A nanobody against a bacterial YdhG-like protein

How does a binder cover exposed greasy side chains when charged groups lie right beside them? Burying hydrocarbon is generally favorable, but burying a charge without a partner is costly. That was the problem posed by this site on a bacterial YdhG-like domain-containing protein, where aromatic and aliphatic residues sat among basic and acidic ones. All structures and binding effects here were predicted by computation, and none was measured in an experiment.

The target sequence was: MNANPDSVVEQVFTSYPVGIREPLLELRALIIEVAAATEGVGPLTETLKWGQPSYLTEQSKSGTTVRIDQFDEGHVAVLVNCQTTLIETARIAFPDLTYSKSRAIVLPTSDELPRDELGLFIAMALTYKLRK

The starting nanobody was: QVQLQESGGGLVQAGGSLRLSCTASGRTSDIKYEGWFRQAPGKDREFVAAINVIRSYTDNAGSVKGRFTISRDNAKNTVYLQMNSLKPEDTAVYYCAALIDPLIDSRNDFEYWGQGTQVTVSS

This is the structural model for those sequences.
Amino acid sequence: MNANPDSVVEQVFTSYPVGIREPLLELRALIIEVAAATEGVGPLTETLKWGQPSYLTEQSKSGTTVRIDQFDEGHVAVLVNCQTTLIETARIAFPDLTYSKSRAIVLPTSDELPRDELGLFIAMALTYKLRK
Amino acid sequence: QVQLQESGGGLVQAGGSLRLSCTASGRTSDIKYEGWFRQAPGKDREFVAAINVIRSYTDNAGSVKGRFTISRDNAKNTVYLQMNSLKPEDTAVYYCAALIDPLIDSRNDFEYWGQGTQVTVSS
């Protein structure tokens, strides 16, 4: 029964509505790009947590897991563990972004993604344990 | 608001099987996650299994992996827990739980709970 993790993750992306899938694929690409550009991060592991595409620094152990998912019909989200300080830090650094609780940046699919802010946030998440 | 009603509990001999059902009513189209938890006397409530309703992704606690299966009938708004190879240690009140928030982080995020159904496994 256990499917190939890559195959299962691709099935999840296919299951999203097109207007949601495209921004999520853009977020996926940004996460991979930031990982490659950020010293100490190394290769990511892509898997599912709670049915959500998830990006782990399993080999380097440099950071905390980054997840992405649909928030609602018109929004996607970037999620981190609520016990980290990442959302608290992001609220100070990027006060114009929208957040949910201490776990998510919430992004409208009607707008272009704020790639500069997200890239910095993702880099912070992927190096979270290097700074602690 | 979401209401949950469990059924299917009872007394079973070790090695036997039971199937629990949980039917949801109210804002059922908003449900994003459903799960099963259990609580034995004198112990904390513990996670058993969960399903991401939209993605049909399931996860099980290690202690029940290979023995319990969560599934959902979306037309009936009903989630099931198939429990096989039951052990006396599985004796507990089993609770159905639901979450309408897409941003789940942990097992502690479930908001709506049923009243529970007793499962007793005799040796």
């Amino acid at each position: 029964m256990n499917a190939n993790p890559d195959s299962v993750v691709e099935q999840v992306f296919t299951s999203y509505p097109v207007g949601i899938r495209e921004p999520l694929l853009e977020l996926r690409a940004l996460i991979i790009e930031v990982a490659a550009a950020t010293e100490g991060v190394g290769p990511l592991t892509e898997t599912l947590k709670w049915g959500q595409p998830s990006y782990l620094t399993e080999q380097s152990k440099s950071g905390t897991t980054v997840r992405i998912d649909q928030f609602d019909e018109g929004h996607v989200a970037v999620l981190v563990n609520c016990q980290t300080t990442l959302i608290e830090t992001a609220r100070i650094a990027f006060p114009d972004l929208t957040y949910s609780k201490s776990r998510a940046i919430v992004l409208p699919t009607s707008d272009e993604l704020p790639r500069d802010e997200l890239g910095l946030f993702i880099a912070m998440a992927l190096t979270y344990k290097l700074r602690k | 608001q979401v209401q949950l009603q469990e059924s299917g509990g009872g007394l079973v001999q070790a090695g036997g099987s039971l199937r629990l059902s949980c039917t949801a009513s109210g804002r059922t189209s908003d449900i994003k996650y459903e799960g099963w938890f259990r609580q034995a006397p004198g112990k904390d409530r513990e996670f058993v299994a969960a399903i991401n309703v939209i993605r049909s992704y399931t996860d099980n606690a290690g202690s029940v992996k290979g023995r319990f299966t969560i599934s959902r009938d979306n037309a009936k708004n009903t989630v099931y827990l198939q429990m096989n190879s039951l052990k006396p240690e599985d004796t507990a009140v089993y609770y159905c739980a639901a979450l309408i928030d897409p941003l789940i982080d942990s097992r502690n995020d479930f908001e709506y709970w049923g009243q529970g159904t007793q499962v007793t496994v005799s040796s």

Residues are numbered sequentially along each chain, with no antibody numbering scheme. The nanobody met the target through its three binding loops, CDR1, CDR2 and CDR3. A script chose the substitutions, and each mutant was compared with the parent sequence, meaning the best design up to that point.

1. Y33F+R107I, in CDR1 and CDR3, gave a better predicted binder and became the parent sequence. Tyr33 had hydrogen-bonded to the target's Gln52, whereas Phe33, lacking the hydroxyl, lay against target Trp50. Ile107 touched that same tryptophan, as Arg107 had, and the binder's Leu103 picked up target Ser100. A more hydrophobic surround plausibly suited Trp50, though neither substitution could be credited alone.

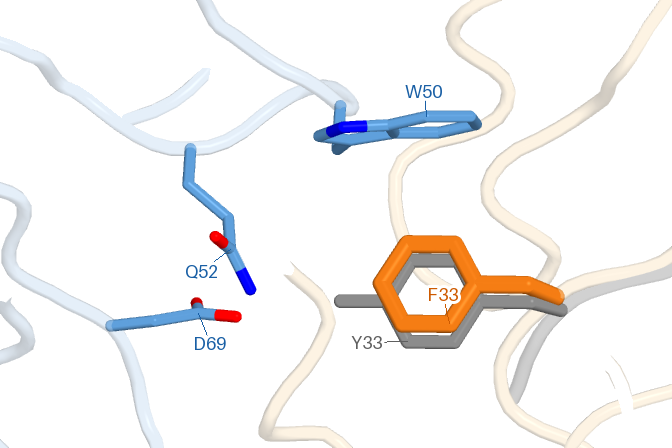
Y33F near target Trp50, Gln52 and Asp69, with the old side chain gray, the new one orange and target residues blue. Dashes in these pictures mark polar contacts in a single prediction; the text goes by what most predictions agree on, which may be fewer bonds.

2. With L103P+D109N, both in CDR3, computed binding went down sharply, and the mutant had no reliable placement on the target. Leu103 had nestled among the target's Phe71, Leu79, Ser100 and Ala104, its backbone hydrogen-bonded to target Arg103, while Asp109 had formed a salt bridge with that arginine. Proline restricts the backbone and lacks an amide hydrogen, and asparagine has no charge, so either could have loosened this region.

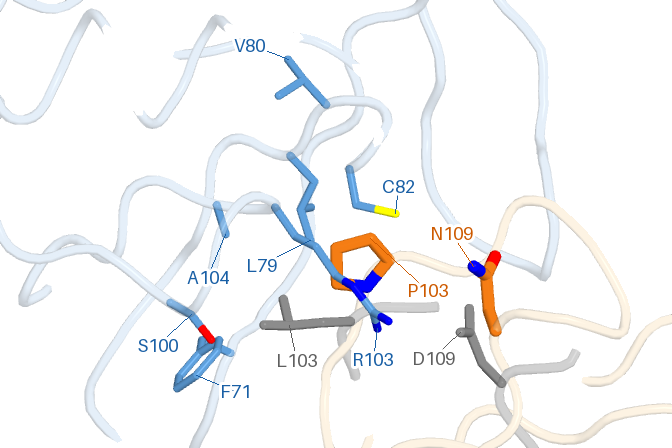
L103P+D109N with target residues including Phe71, Leu79 and Arg103.

3. N52L+P102K, in CDR2 and CDR3, ranked far lower. Leu52 rested on target Gly51 but gave up Asn52's hydrogen bond to the backbone of target Trp50. Lys102 kept a backbone bond to target Gln52 and exchanged proline's contact with Phe71 for a salt bridge to Asp69 and a hydrogen bond to the Gln70 backbone. Neighboring contacts shifted too. The new polar interactions apparently did not repay what was lost.

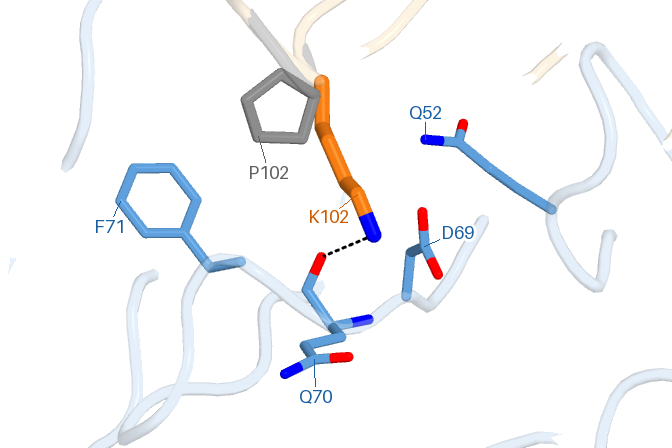
P102K beside target Gln52, Asp69, Gln70 and Phe71.

4. The CDR3 pair I107L+D109S was predicted to be very damaging. Ile107 had touched target Trp50 and Asp109 had paired with target Arg103, but neither replacement held a lasting contact. The binder's Leu103 also moved from target Ser100 and Ala104 to Lys101. Serine cannot form a salt bridge, and even an isomer of isoleucine may fit differently against a ring.

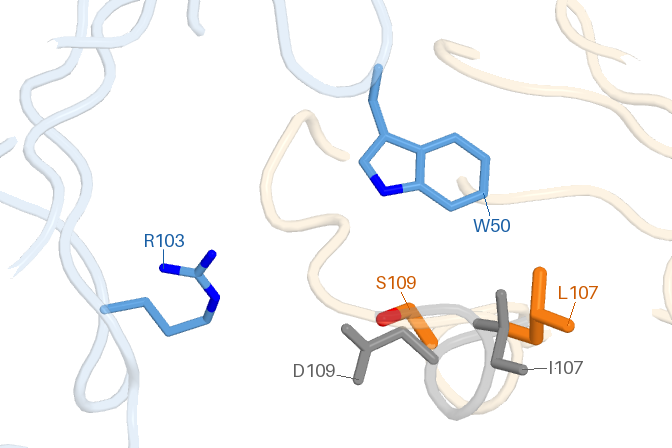
I107L+D109S with target Trp50 and Arg103.

5. Predicted affinity was much lower for R55G+L103Y+I104Y+D105Q, spanning CDR2 and CDR3, and no credible complex emerged. In the parent, Arg55 had lain along the target's Val12 and Tyr16 and hydrogen-bonded to Ser15 and Gln70. Ile104 had touched target Trp50, and Asp105 had paired with target Arg67 and Arg103. The mutant removed those charged side chains and put bulky rings in place of Leu103 and Ile104, too much at once to assign blame.

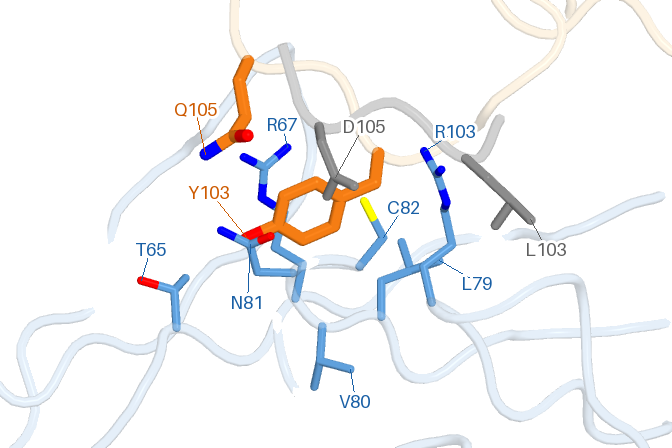
L103Y and D105Q among target residues including Arg67, Leu79 and Arg103.

6. I100G+D101T+P102I+I107H, all in CDR3, ranked higher and was carried forward. Ile102 kept the backbone bond to target Gln52 and extended proline's contact with Phe71 to Asp69 and Leu79, while neighboring binder Leu103 let go of Leu79 and Ala104. His107 stayed on target Trp50, and position 100 had no persistent contact before or after. Thr101 lost Asp101's salt bridge to target Lys101, so that pairing was dispensable here. Fuller packing by Ile102 was a reasonable explanation, but it was not isolated.

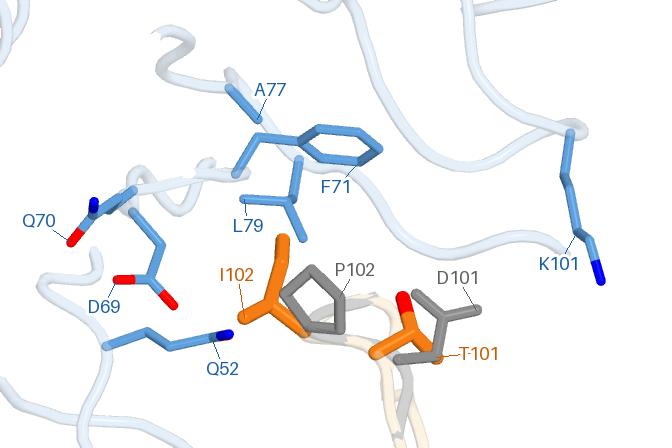
P102I and D101T with target residues including Gln52, Phe71, Leu79 and Lys101.

7. F33L+R55Y+Y57L+H107N, touching all three loops, made a far poorer predicted binder whose position on the target was uncertain. The rings of Phe33, Tyr57 and His107 had all contacted target Trp50, and Arg55 had by now formed a salt bridge with target Asp69. Removing those rings and that charge together probably left too little to seat the nanobody.

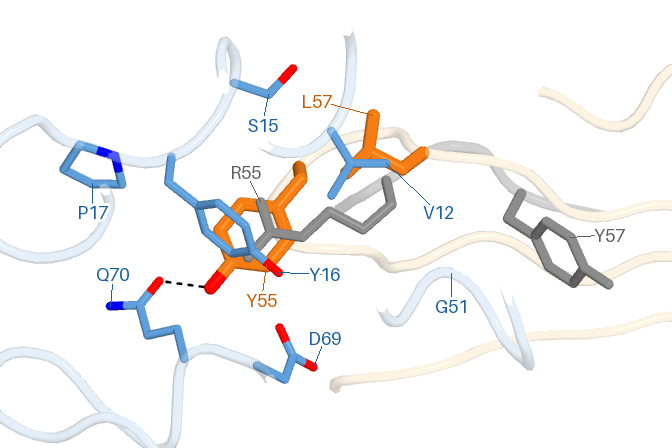
R55Y and Y57L near target residues including Val12, Tyr16, Gly51 and Asp69.

8. Computed binding went down with R55I+D105F, in CDR2 and CDR3. Ile55 touched the target's Val12 and Gly51 but lost arginine's links to Ser15, Tyr16 and Asp69. Phe105 spread across target Arg67, Leu79, Val80, Asn81 and Arg103, where aspartate had made salt bridges and a hydrogen bond to the Cys82 backbone. Binder Ala50 and Leu103 gained packing as well. The extra nonpolar contact seemed a poor trade for matched charges.

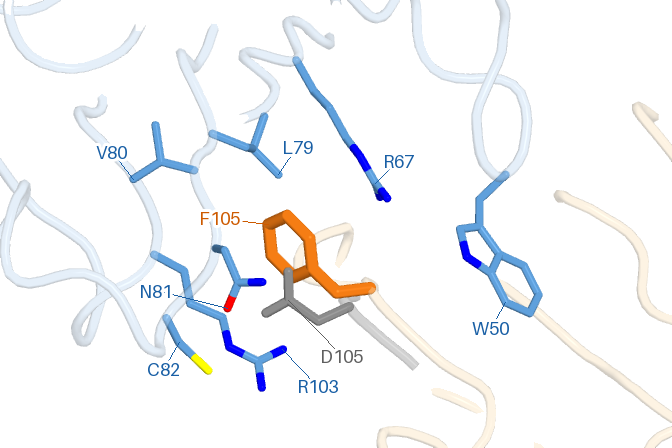
D105F with target residues including Arg67, Leu79, Asn81 and Arg103.

9. F33W+R55S+Y57D+D109E, spread over the three loops, ranked much lower and gave no dependable binding geometry. Asp57 put a charge where tyrosine had covered the target's Leu48, Trp50 and Gly51, and Ser55 was probably too short to span arginine's partners. Trp33 enlarged a side chain facing target Trp50, and Glu109 lengthened one facing Arg103. Their separate effects remained unknown.

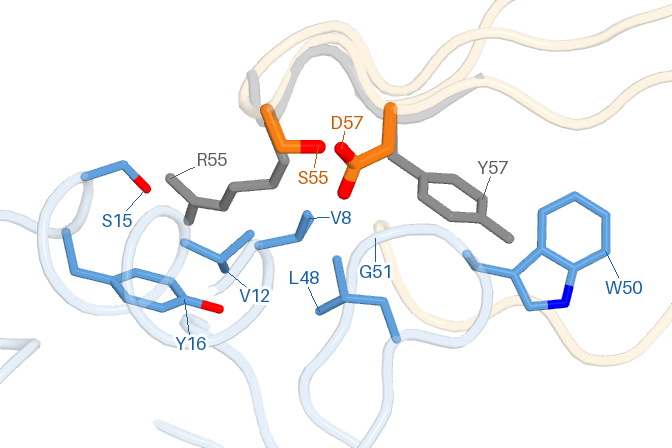
Y57D and R55S, laid onto the parent's pose, with target residues including Tyr16, Leu48 and Trp50.

10. Predicted affinity was far lower with F33L+Y57V+L103M+D105N, again across all three loops. Leu33 still reached target Trp50, but Val57 lost Trp50 and Leu48, touching Val12 and Gly51. Met103 left target Phe71 for Leu79 and Ser100 and lost the backbone bond to Arg103. Asn105 merely grazed the target arginines that aspartate had paired with, suggesting that similar shape could not stand in for charge.

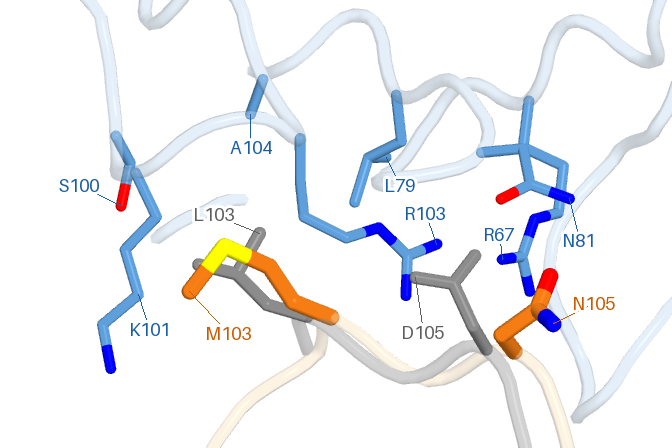
L103M and D105N with target residues including Arg67, Leu79 and Arg103.

11. E34D, in CDR1, was predicted to be tolerated, with essentially no change, and the parent sequence was kept. Neither acid made lasting contact with the target, so shortening the side chain presumably had little to disturb.

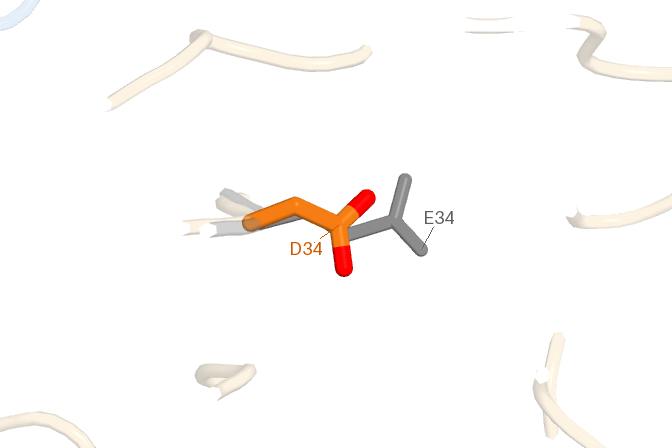
E34D, with no target residue close enough to be drawn.

12. S29F, also in CDR1, ranked about level with the parent and was not adopted. Like serine, the phenylalanine found no stable partner on the target. An added ring evidently offered little without a surface to cover.

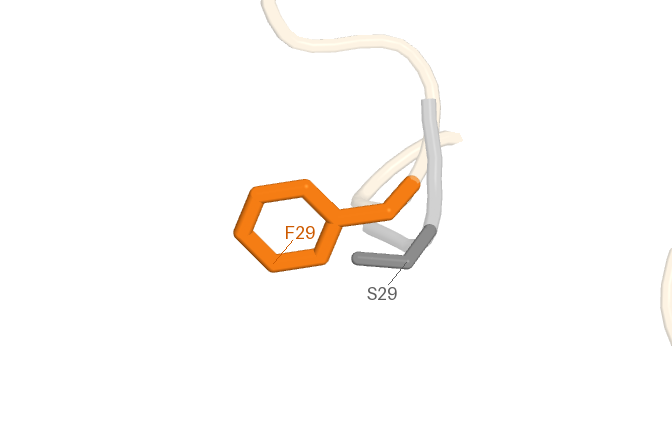
S29F, with no target residue near enough to show.

13. The CDR3 mutant I102D+L103S+I104V+F110V was a much poorer predicted binder and could not be placed with confidence. Ile102 and Leu103 had covered target Phe71, while Ile104 and Phe110 had leaned on target Trp50. The substitutions made these side chains polar or smaller, likely weakening both hydrophobic patches, and Asp102 may also have been repelled by target Asp69.

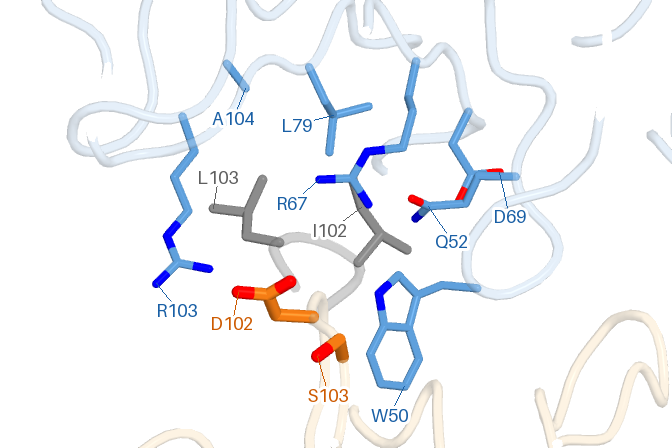
I102D and L103S, laid onto the parent's pose, with target residues including Asp69, Leu79 and Arg103.

14. I102Y, alone in CDR3, was predicted to be damaging. Tyr102 retained the backbone bond to target Gln52 but lost isoleucine's packing against Asp69, Phe71 and Leu79, and binder Leu103 stopped packing against target Arg103. This single substitution suggested that the spot suited a compact aliphatic group better than a large, flat ring.

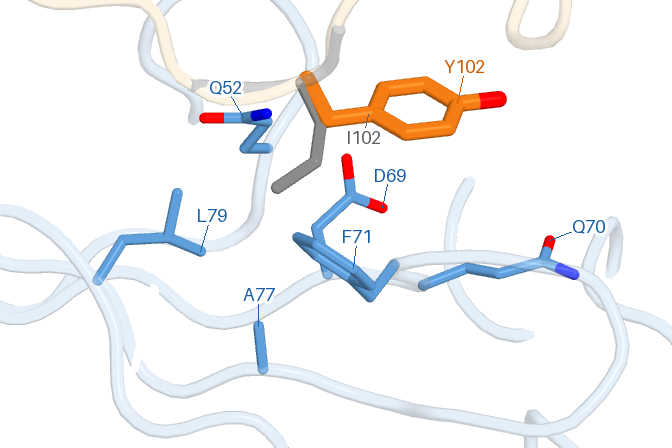
I102Y with target residues including Gln52, Asp69, Phe71 and Leu79.

15. For R55Y+Y57K+I104F+D105Y, in CDR2 and CDR3, computed binding went down steeply, leaving no trustworthy model of the complex. Tyrosines replaced the charges that had paired with the target's Asp69, Arg67 and Arg103. Lys57 brought a charge to the surface around target Leu48, and Phe104 added bulk where isoleucine had met Trp50. Any of these could have contributed.

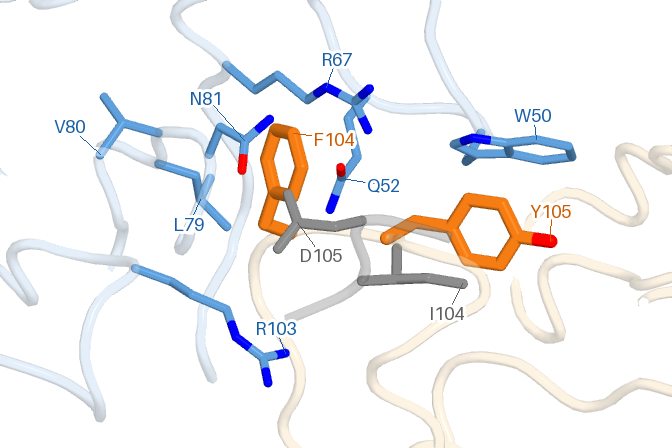
D105Y and I104F with target residues including Trp50, Arg67 and Arg103.

16. R55L+Y57F, in CDR2, had lower predicted affinity. Phe57 preserved tyrosine's contacts with the target's Leu48, Trp50 and Gly51. Leu55 still lay on target Val12 and Tyr16, but could neither hydrogen-bond to Ser15 nor pair with Asp69. That pointed to the loss of arginine's polar tip, although a role for the tyrosine hydroxyl was not excluded.

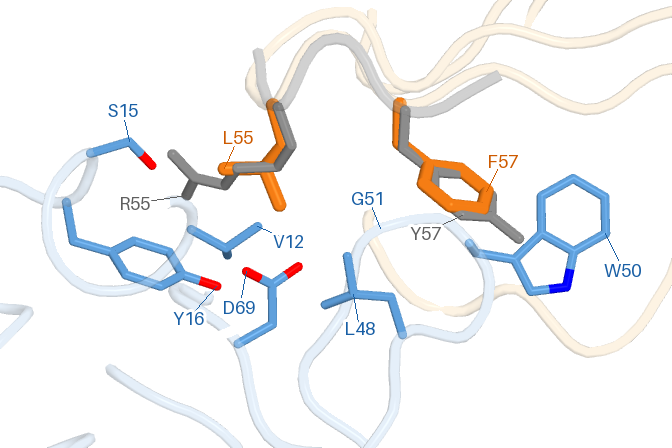
R55L+Y57F with target residues including Ser15, Tyr16, Trp50 and Asp69.

17. I54P, in CDR2, was predicted to be advantageous and became the parent sequence. Neither residue held a persistent contact with the target, so contacts at this position did not explain the gain. Proline may have stiffened the loop that presented Asn52, Arg55 and Tyr57.

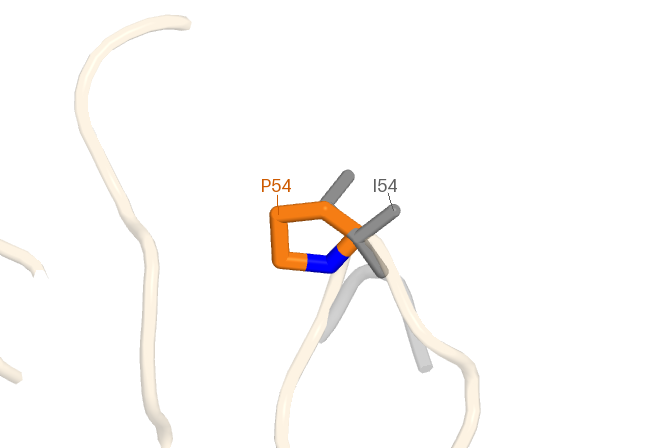
I54P, with no target residue close enough to appear.

That mutant was the best design overall and ranked far higher than the starting nanobody, with a confidently modelled interface. It carried Y33F+I54P+I100G+D101T+P102I+R107H.

Its sequence was: QVQLQESGGGLVQAGGSLRLSCTASGRTSDIKFEGWFRQAPGKDREFVAAINVPRSYTDNAGSVKGRFTISRDNAKNTVYLQMNSLKPEDTAVYYCAALGTILIDSHNDFEYWGQGTQVTVSS

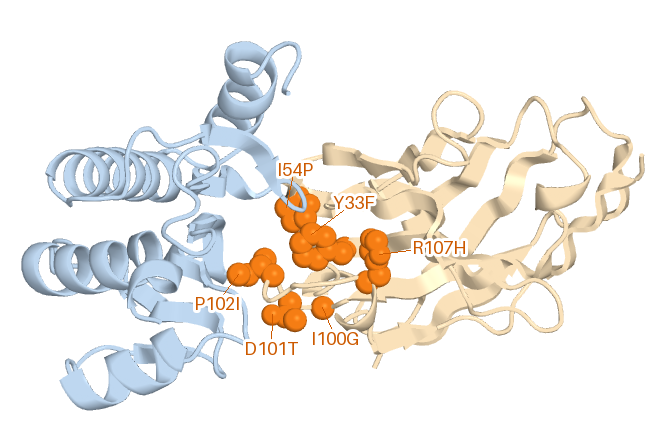
The whole final complex, with the target pale blue, the binder pale orange and side chains that differ from the start as orange spheres.

So what did this target want? The predictions favored surrounding its Trp50 with rings and hydrophobic side chains, supplied by the binder's Phe33, Tyr57, Ile104, His107 and Phe110, with Asn52 hydrogen-bonding to the tryptophan's backbone. They favored aliphatic residues at binder positions 102 and 103 to cover the target's Phe71 and Leu79, while the CDR3 backbone bonded to target Gln52, Arg67 and Arg103. They also favored aspartates at binder positions 105 and 109, facing the target's arginines, and arginine at 55, lying along target Val12 and Tyr16 and bonding to Ser15. Proline was preferred to isoleucine at binder position 54, despite making no steady contact.

The predictions argued against tyrosine at binder position 102. They also disfavored mutants that put a charge at 57 or 102, shrank the side chains around target Trp50, or replaced Arg55, Asp105 or Asp109, although those substitutions were only ever tested in combination. The favored binder met the target's hydrophobic patches with well-fitting nonpolar groups and kept acids opposite its arginines.